Researcher: What surface of the target does this nanobody cover?

Modeller: A mostly helical face of a Pseudomonas protein, the phospholipid transport system transporter-binding protein. It combines several leucines with small polar residues, arginines and a glutamate. All structures and binding outcomes here come from computed models of the complex, not from measurement.

Researcher: The target sequence is: MTRGTLREVQSGGLALHGVIDMHVGAELRDAGRRLLAASAGRDVWVDCAAITQSSSVGLSLLLCWLRDARATGKQLQIRNLPDDMRQVAEVYGLLELLPLAD

The starting binder is: ELQLVESGGGLVQAGGSLTVSCAASGFTFSDSWMGWSRQAPGKERELVAAISFSGRTKYADTVKGRFTISRDNAKNTLYLQMNSLKPEDTAMYYCAAFVEYENGEYFNFQRYWGQGTQVTVSG

Computed backbone of the complex, before any changes:
Amino acid sequence: MTRGTLREVQSGGLALHGVIDMHVGAELRDAGRRLLAASAGRDVWVDCAAITQSSSVGLSLLLCWLRDARATGKQLQIRNLPDDMRQVAEVYGLLELLPLAD
Amino acid sequence: ELQLVESGGGLVQAGGSLTVSCAASGFTFSDSWMGWSRQAPGKERELVAAISFSGRTKYADTVKGRFTISRDNAKNTLYLQMNSLKPEDTAMYYCAAFVEYENGEYFNFQRYWGQGTQVTVSG
Repeated sequence: MTRGTLREVQSGGLALHGVIDMHVGAELRDAGRRLLAASAGRDVWVDCAAITQSSSVGLSLLLCWLRDARATGKQLQIRNLPDDMRQVAEVYGLLELLPLAD
Repeated sequence: ELQLVESGGGLVQAGGSLTVSCAASGFTFSDSWMGWSRQAPGKERELVAAISFSGRTKYADTVKGRFTISRDNAKNTLYLQMNSLKPEDTAMYYCAAFVEYENGEYFNFQRYWGQGTQVTVSG
């Protein structure tokens, strides 16, 4: 199973890959916070299509990044949210509150 | 210490209005997702309304058009305005907060509940 990573695809565009679990959570949170803040544009996004395994940890990262983006005047969209993360968000009543752009 | 304290419940006649509120402390309220759930006797707790830190809202189909969730970040208070109340709205109403924990691990979240406030709709 591939350790989770975060890649900058373009300024303000990020992609999550691999297994998003507790072993990478703090590292990825910090990396995404810095990259989103450094974006030249206001509109930023995180693409989740390459996540192979995730659950509440992945959702927690996205919620933290939404907060981080707001703190620096960015509008974050979430692309290709995986079904398992959608299910967790739905259980907590958060799914319709997420800025999804699938 | 995180605290959620609901108030404003009571007895109201069908067709009436009531506002319940939730005073929050112990976390950064303006950064949180908040919501109201309710539980009637013999039934499972159900989501009534939710609101994000950015103001996006969601309502259960059974309350759409009658209930309005709102937040006042200056007062750290969550509100639920309930209009056109029906006997079926009788329940204990719980304030909920979704708080992302940073305890060396930014990747977990927990939902916290208040003690609830009773709303009883007669008639």

Numbering runs sequentially along each chain, with no antibody scheme. What happens with the binder mutations F53W and Y106E together?

Modeller: F53, in CDR2, lies against target L66, R67 and R70, and its backbone hydrogen-bonds to R70. Y106, in CDR3, has no steady partner. The modelled interaction is essentially unchanged, so the starting design remains the template, the best so far, on which each variant is built. W53 keeps the same neighbours without the hydrogen bond, and E106 stays free. Elsewhere, new salt bridges may offset lost packing by binder F109.

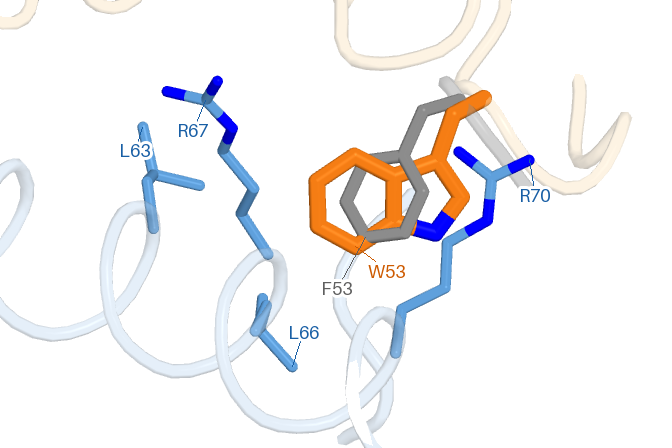
F53W beside target L63, L66, R67 and R70, with the old side chain gray, the new one orange and target residues blue. Only one of the repeated predictions is pictured each time, with dashes for its possible hydrogen bonds; the text counts only contacts that most of the models share.

Researcher: What about F109L in CDR3?

Modeller: F109 rests on target L59, S60, V88 and Y92. The modelled interaction holds level, and the template stays. L109 touches L63 and Y92 and makes a backbone hydrogen bond to S60, apparently an even trade.

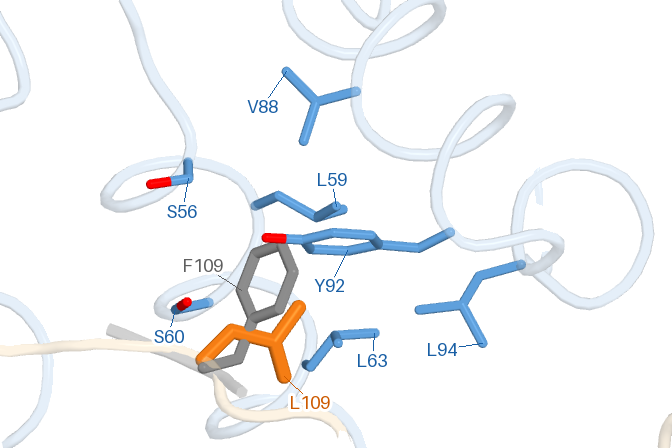
F109L among target L59, S60, L63, V88 and Y92.

Researcher: And S54D in CDR2?

Modeller: S54 has no lasting contact with the target. The modelled interaction gets much stronger, and this variant becomes the template. D54 lies against target R70 and forms a salt bridge with it, while binder S30 and F53 lose their backbone hydrogen bonds to that arginine. Binder K58 also reaches target L97. The likely benefit is a complementary charge at a previously idle position.

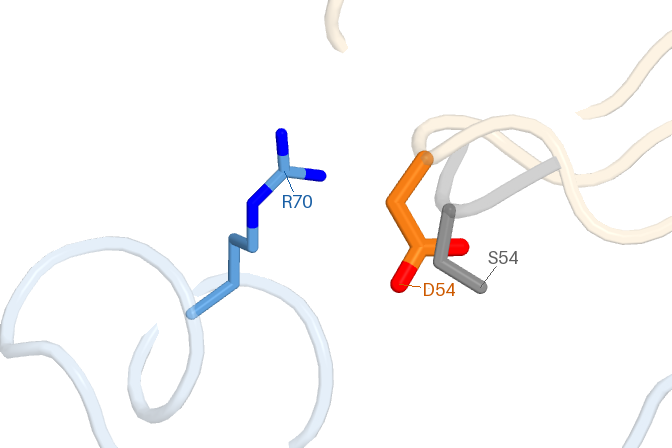
S54D next to target R70.

Researcher: With D54 in place, what does F109W do?

Modeller: In this template, F109 contacts target L59, S60, L63 and Y92. The mutation weakens the modelled interaction. W109 touches S60, L63 and C64 but leaves L59 and Y92. Despite some contacts gained elsewhere, binder D31 and D54 lose their salt bridges. The larger ring probably fits poorly enough to disturb the other loops.

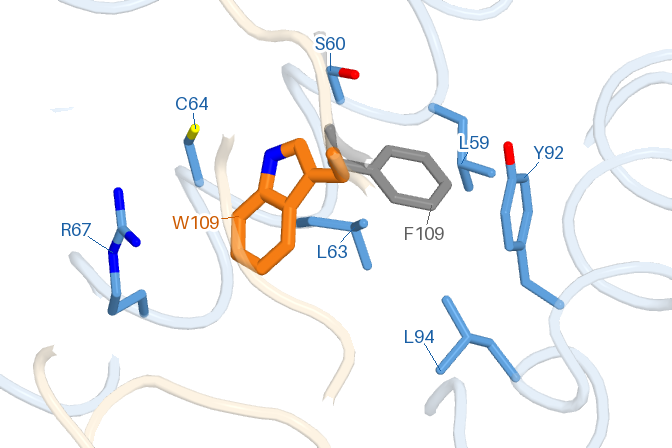
F109W with target L59, S60, L63, C64 and Y92.

Researcher: How does F53E fare?

Modeller: F53 covers target L66, R67 and R70. The modelled interaction becomes far weaker, and no reliable binding arrangement emerges, so there are no new contacts to read. Glutamate could pair with an arginine, but this spot seems to need a broad nonpolar face against the leucine and the arginines' carbon chains, which phenylalanine and tryptophan both offer.

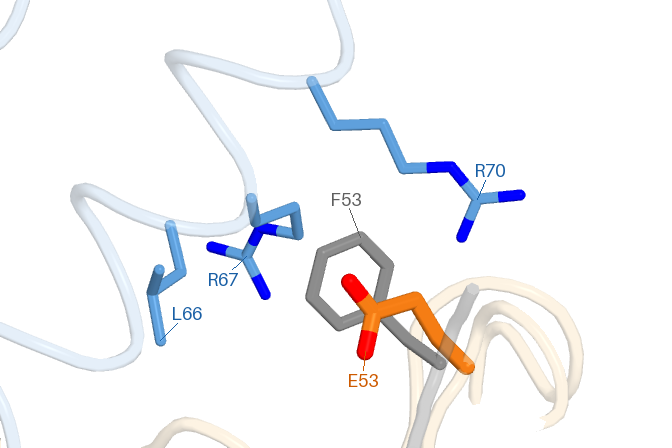
F53E beside target L66, R67 and R70.

Researcher: What about F98P with E100D, both in CDR3?

Modeller: F98 touches target Y92 and L94, while E100 touches C64 and forms a salt bridge with R67. Together the mutations greatly weaken the modelled interaction, and the binder cannot be placed with confidence. Proline removes an aromatic ring and constrains the backbone, and aspartate shortens the acid's reach. Either or both could be responsible.

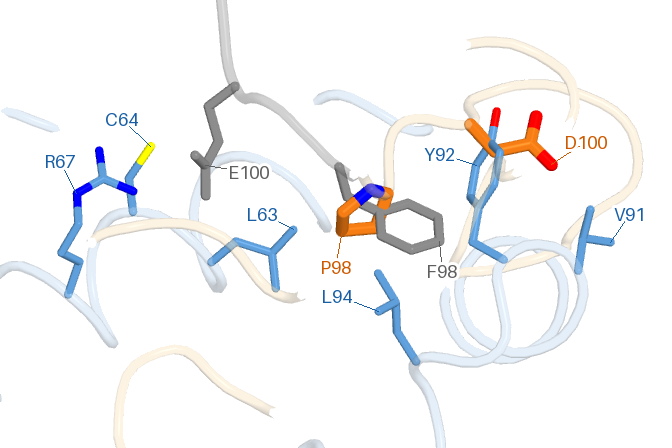
F98P and E100D laid onto the earlier design's pose, near target C64, R67, Y92 and L94.

Researcher: What does F109R do?

Modeller: F109 occupies the patch formed by target L59, S60, L63 and Y92. With arginine, the modelled interaction is much weaker. The binder shifts, R109 finds no steady partner, binder Y106 leaves target M22, and binder F107 leaves R29 and L61. A charge is probably too costly to bury on this largely nonpolar patch.

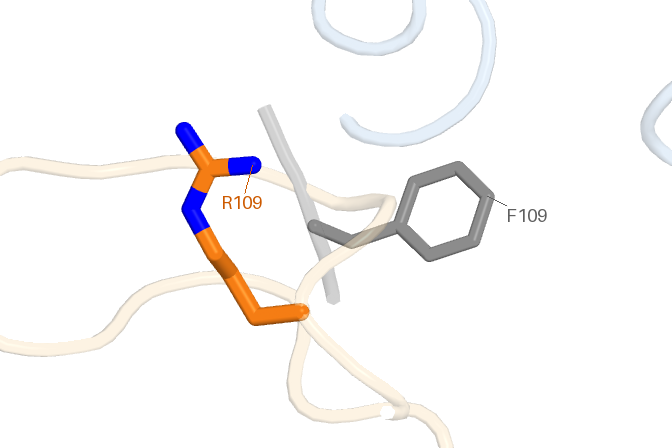
F109R with the old binder laid onto the new pose and no target residue close enough to draw.

Researcher: And F107D, in the same loop?

Modeller: F107 spreads across target G25, R29, S60, L61 and C64. The modelled interaction gets weaker. D107 forms a salt bridge with R29, and binder E100 adds packing against R67, but the ring's contacts are gone. An ion pair apparently cannot replace that broad coverage.

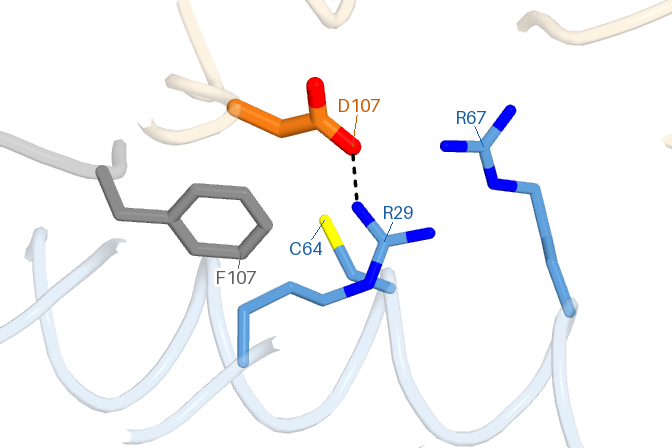
F107D near target R29, C64 and R67, with the old binder laid onto the new pose.

Researcher: What happens with F109N?

Modeller: It replaces the ring lying on target L59, S60, L63 and Y92, and the modelled interaction weakens. N109 reaches only S60. A small polar amide probably leaves the leucines and tyrosine poorly covered.

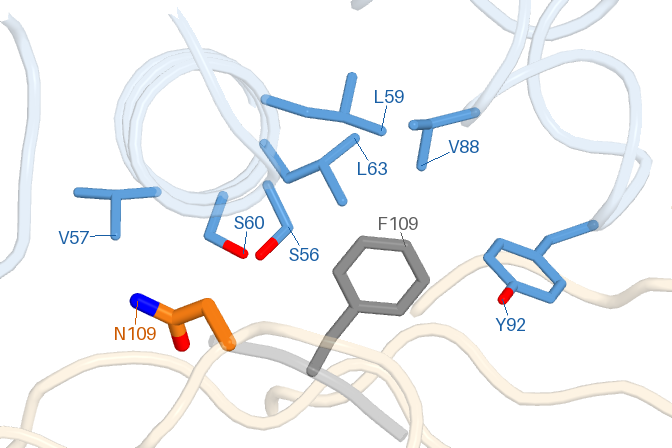
F109N among target L59, S60, L63 and Y92.

Researcher: How about R56N in CDR2?

Modeller: Binder R56 hydrogen-bonds to the backbone of target L97. The modelled interaction stays about as strong, and the template keeps its arginine. N56 only grazes L97, which suggests that the hydrogen bond contributes little, perhaps because water can replace it.

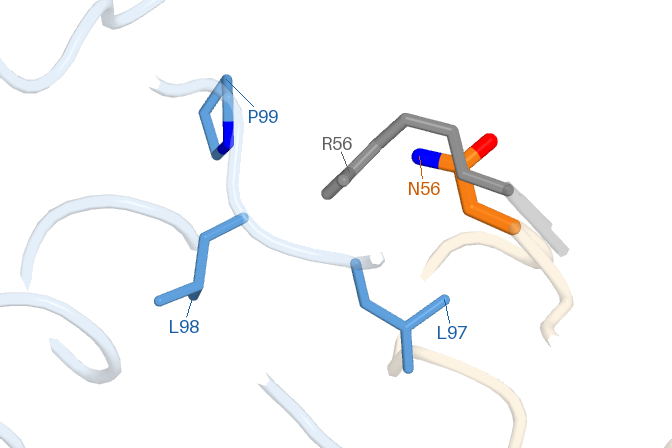
R56N beside target L97, L98 and P99.

Researcher: And E100M?

Modeller: E100 meets target C64 and pairs with R67. There is no appreciable change in the modelled interaction, so the mutation is not kept. M100 settles against S60 and L63, and binder E102 takes up salt bridges with R29 and R67, while binder D31 and D54 lose theirs. New packing and rearranged charge pairs seem to balance the losses.

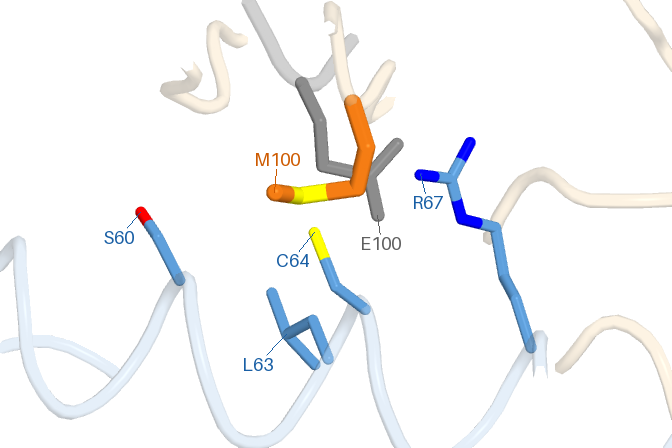
E100M with target S60, L63, C64 and R67.

Researcher: What does R111V do, toward the end of CDR3?

Modeller: R111 leans on target Y92. Valine makes the modelled interaction weaker. It still touches Y92, so the contacts do not explain the difference.

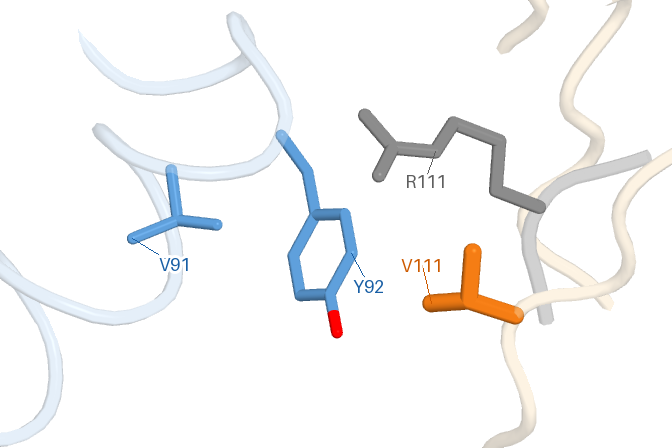
R111V next to target V91 and Y92.

Researcher: What about S52V in CDR2?

Modeller: S52 just brushes target L97. The modelled interaction weakens, even though V52 sits more fully against that leucine. Binder E100 gains a salt bridge while D31 loses one, and binder F109 trades target Y92 for C64. Extra bulk here may nudge the rest of the interface out of place.

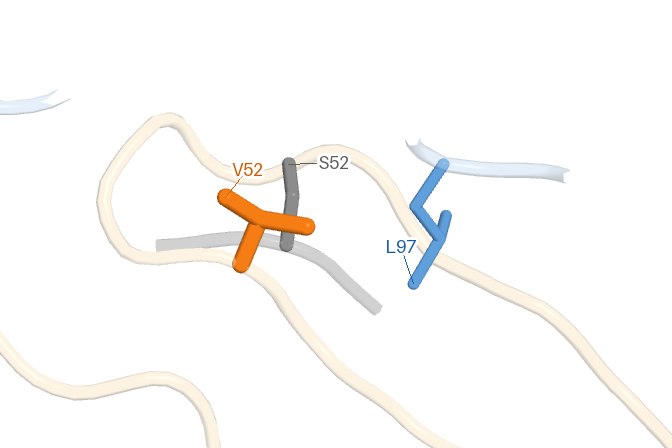
S52V beside target L97.

Researcher: And W33Y combined with F107D?

Modeller: W33, in CDR1, lies on the target's leucine cluster of L63, L66, L94 and L97. F107 covers G25, R29, S60, L61 and C64. The modelled interaction is far weaker, with no dependable placement of the binder. F107D alone costs less, which suggests that the smaller ring at position 33 adds to the damage, at least in this combination.

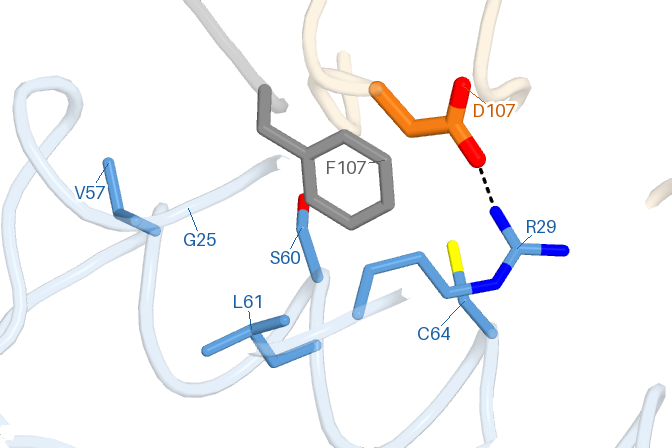
F107D near target G25, R29, S60, L61 and C64.

Researcher: How does S52Y fare?

Modeller: The serine makes only glancing contact with target L97. Tyrosine weakens the modelled interaction sharply, and the predicted complex is too uncertain to interpret. Taken with valine, this suggests a cramped position where the penalty grows with size.

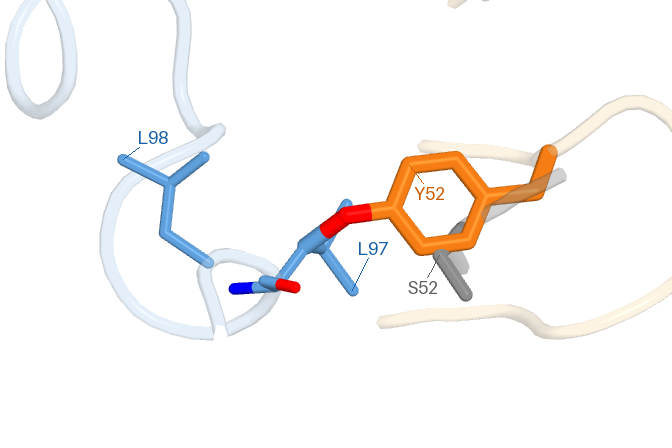
S52Y beside target L97 and L98.

Researcher: What about E105L with F109M?

Modeller: E105 skims target M22 and H23, and F109 contacts L59, S60, L63 and Y92. The modelled interaction is about the same, leaving the template as it is. L105 barely reaches M22, while M109 touches L63 and makes a backbone hydrogen bond to S60. Binder D31 loses its salt bridge with R67. Flexible, nonpolar methionine seems an adequate substitute, though its effect is not isolated.

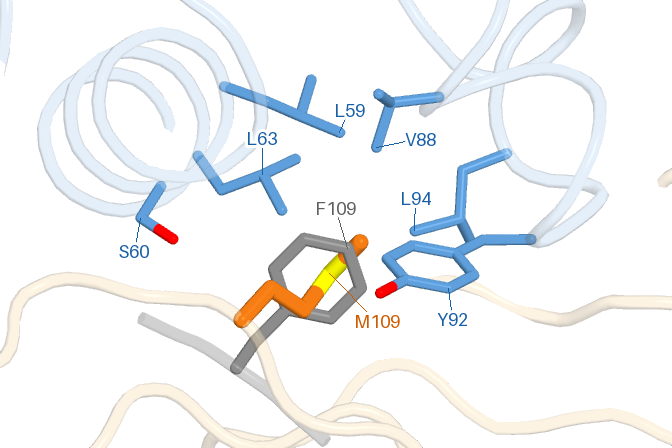
F109M among target L59, S60, L63 and Y92.

Researcher: And W33A with N108Y?

Modeller: W33 covers the target's leucine cluster, and N108 hydrogen-bonds to target S56. The modelled interaction gets much weaker, and no trustworthy arrangement remains. Alanine probably leaves the leucines uncovered, while tyrosine may crowd a small polar site. The two effects cannot be separated here.

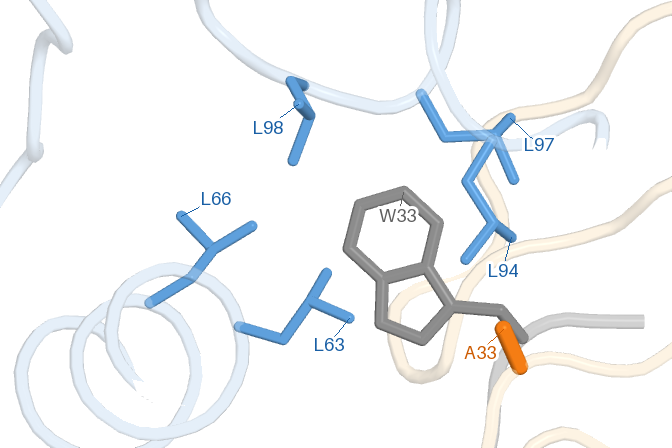
W33A facing target L63, L66, L94 and L97.

Researcher: What does F109L do on the template carrying D54?

Modeller: The phenylalanine there rests on target L59, S60, L63 and Y92. The modelled interaction becomes much stronger, making this variant the new template. L109 keeps all those partners, and binder N108 gains a hydrogen bond to the backbone of target V57. Leucine may let the loop settle closer while still covering the patch. The same mutation is neutral in the starting design, so its benefit appears to depend on D54, although the contacts do not show how.

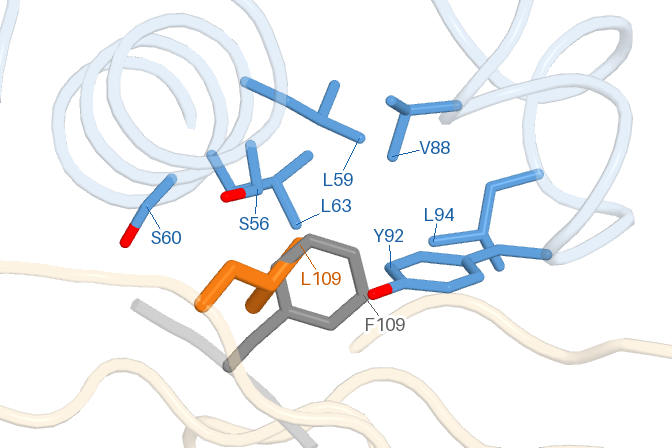
F109L with target S56, L59, S60, L63 and Y92.

Researcher: What happens on adding E102D and F107Y?

Modeller: E102 touches target A26. F107 lies across G25, A26, R29, S60, L61 and C64, and its backbone hydrogen-bonds to that of M22. The modelled interaction gets stronger, and both mutations are carried forward. Binder D102 only grazes A26. Y107 retains the M22 bond and most of the packing, exchanges C64 for V57, and adds a hydrogen bond to S60. Binder N108 loses its backbone bond to S60, while binder E100 gains a salt bridge with R29. Tyrosine plausibly helps by adding a polar group while preserving the ring, but neither mutation can take the credit alone.

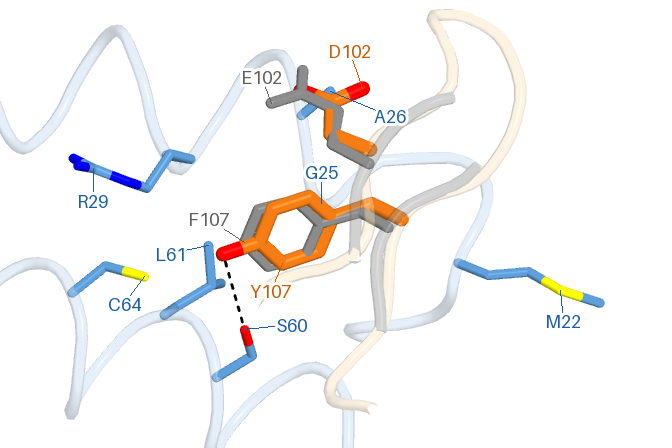
F107Y and E102D near target M22, G25, A26, R29, S60 and L61.

Researcher: Which design ranks highest overall?

Modeller: The one carrying S54D, E102D, F107Y and F109L, whose modelled interaction is much stronger than that of the start. Its sequence is: ELQLVESGGGLVQAGGSLTVSCAASGFTFSDSWMGWSRQAPGKERELVAAISFDGRTKYADTVKGRFTISRDNAKNTLYLQMNSLKPEDTAMYYCAAFVEYDNGEYYNLQRYWGQGTQVTVSG

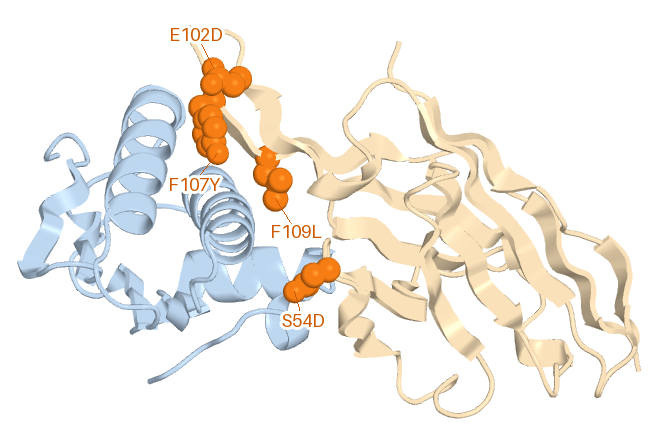
The whole final complex, with the target pale blue, the binder pale orange and side chains that differ from the start as orange spheres.

Researcher: So what does this target want from a binder?

Modeller: The predictions favor a nonpolar core flanked by acids. On the binder, that means W33 over the leucine cluster, an aromatic ring at 53 against target L66, R67 and R70, and phenylalanine or tyrosine at 107 spanning the helices around target G25 and S60. Position 109 suits a medium-sized nonpolar side chain, with leucine best once D54 is present. Binder F98 and R111 cover target Y92, and binder N108 bonds to S56 and V57, though the evidence for 33, 98 and 108 comes only from paired mutations.

Around that core, the favored design pairs D54 with target R70, and D31 and E100 with target R67. Binder positions 56 and 100 allow some latitude, accepting asparagine and methionine respectively, while 52 does best as a small serine. The predictions argue against bulk at 52, against valine at 111, and against charged, polar or oversized residues at 109. They also disfavor trading the rings at 53 or 107 for acids, even beside an arginine: a charge seems to help most where it adds a contact without removing packing.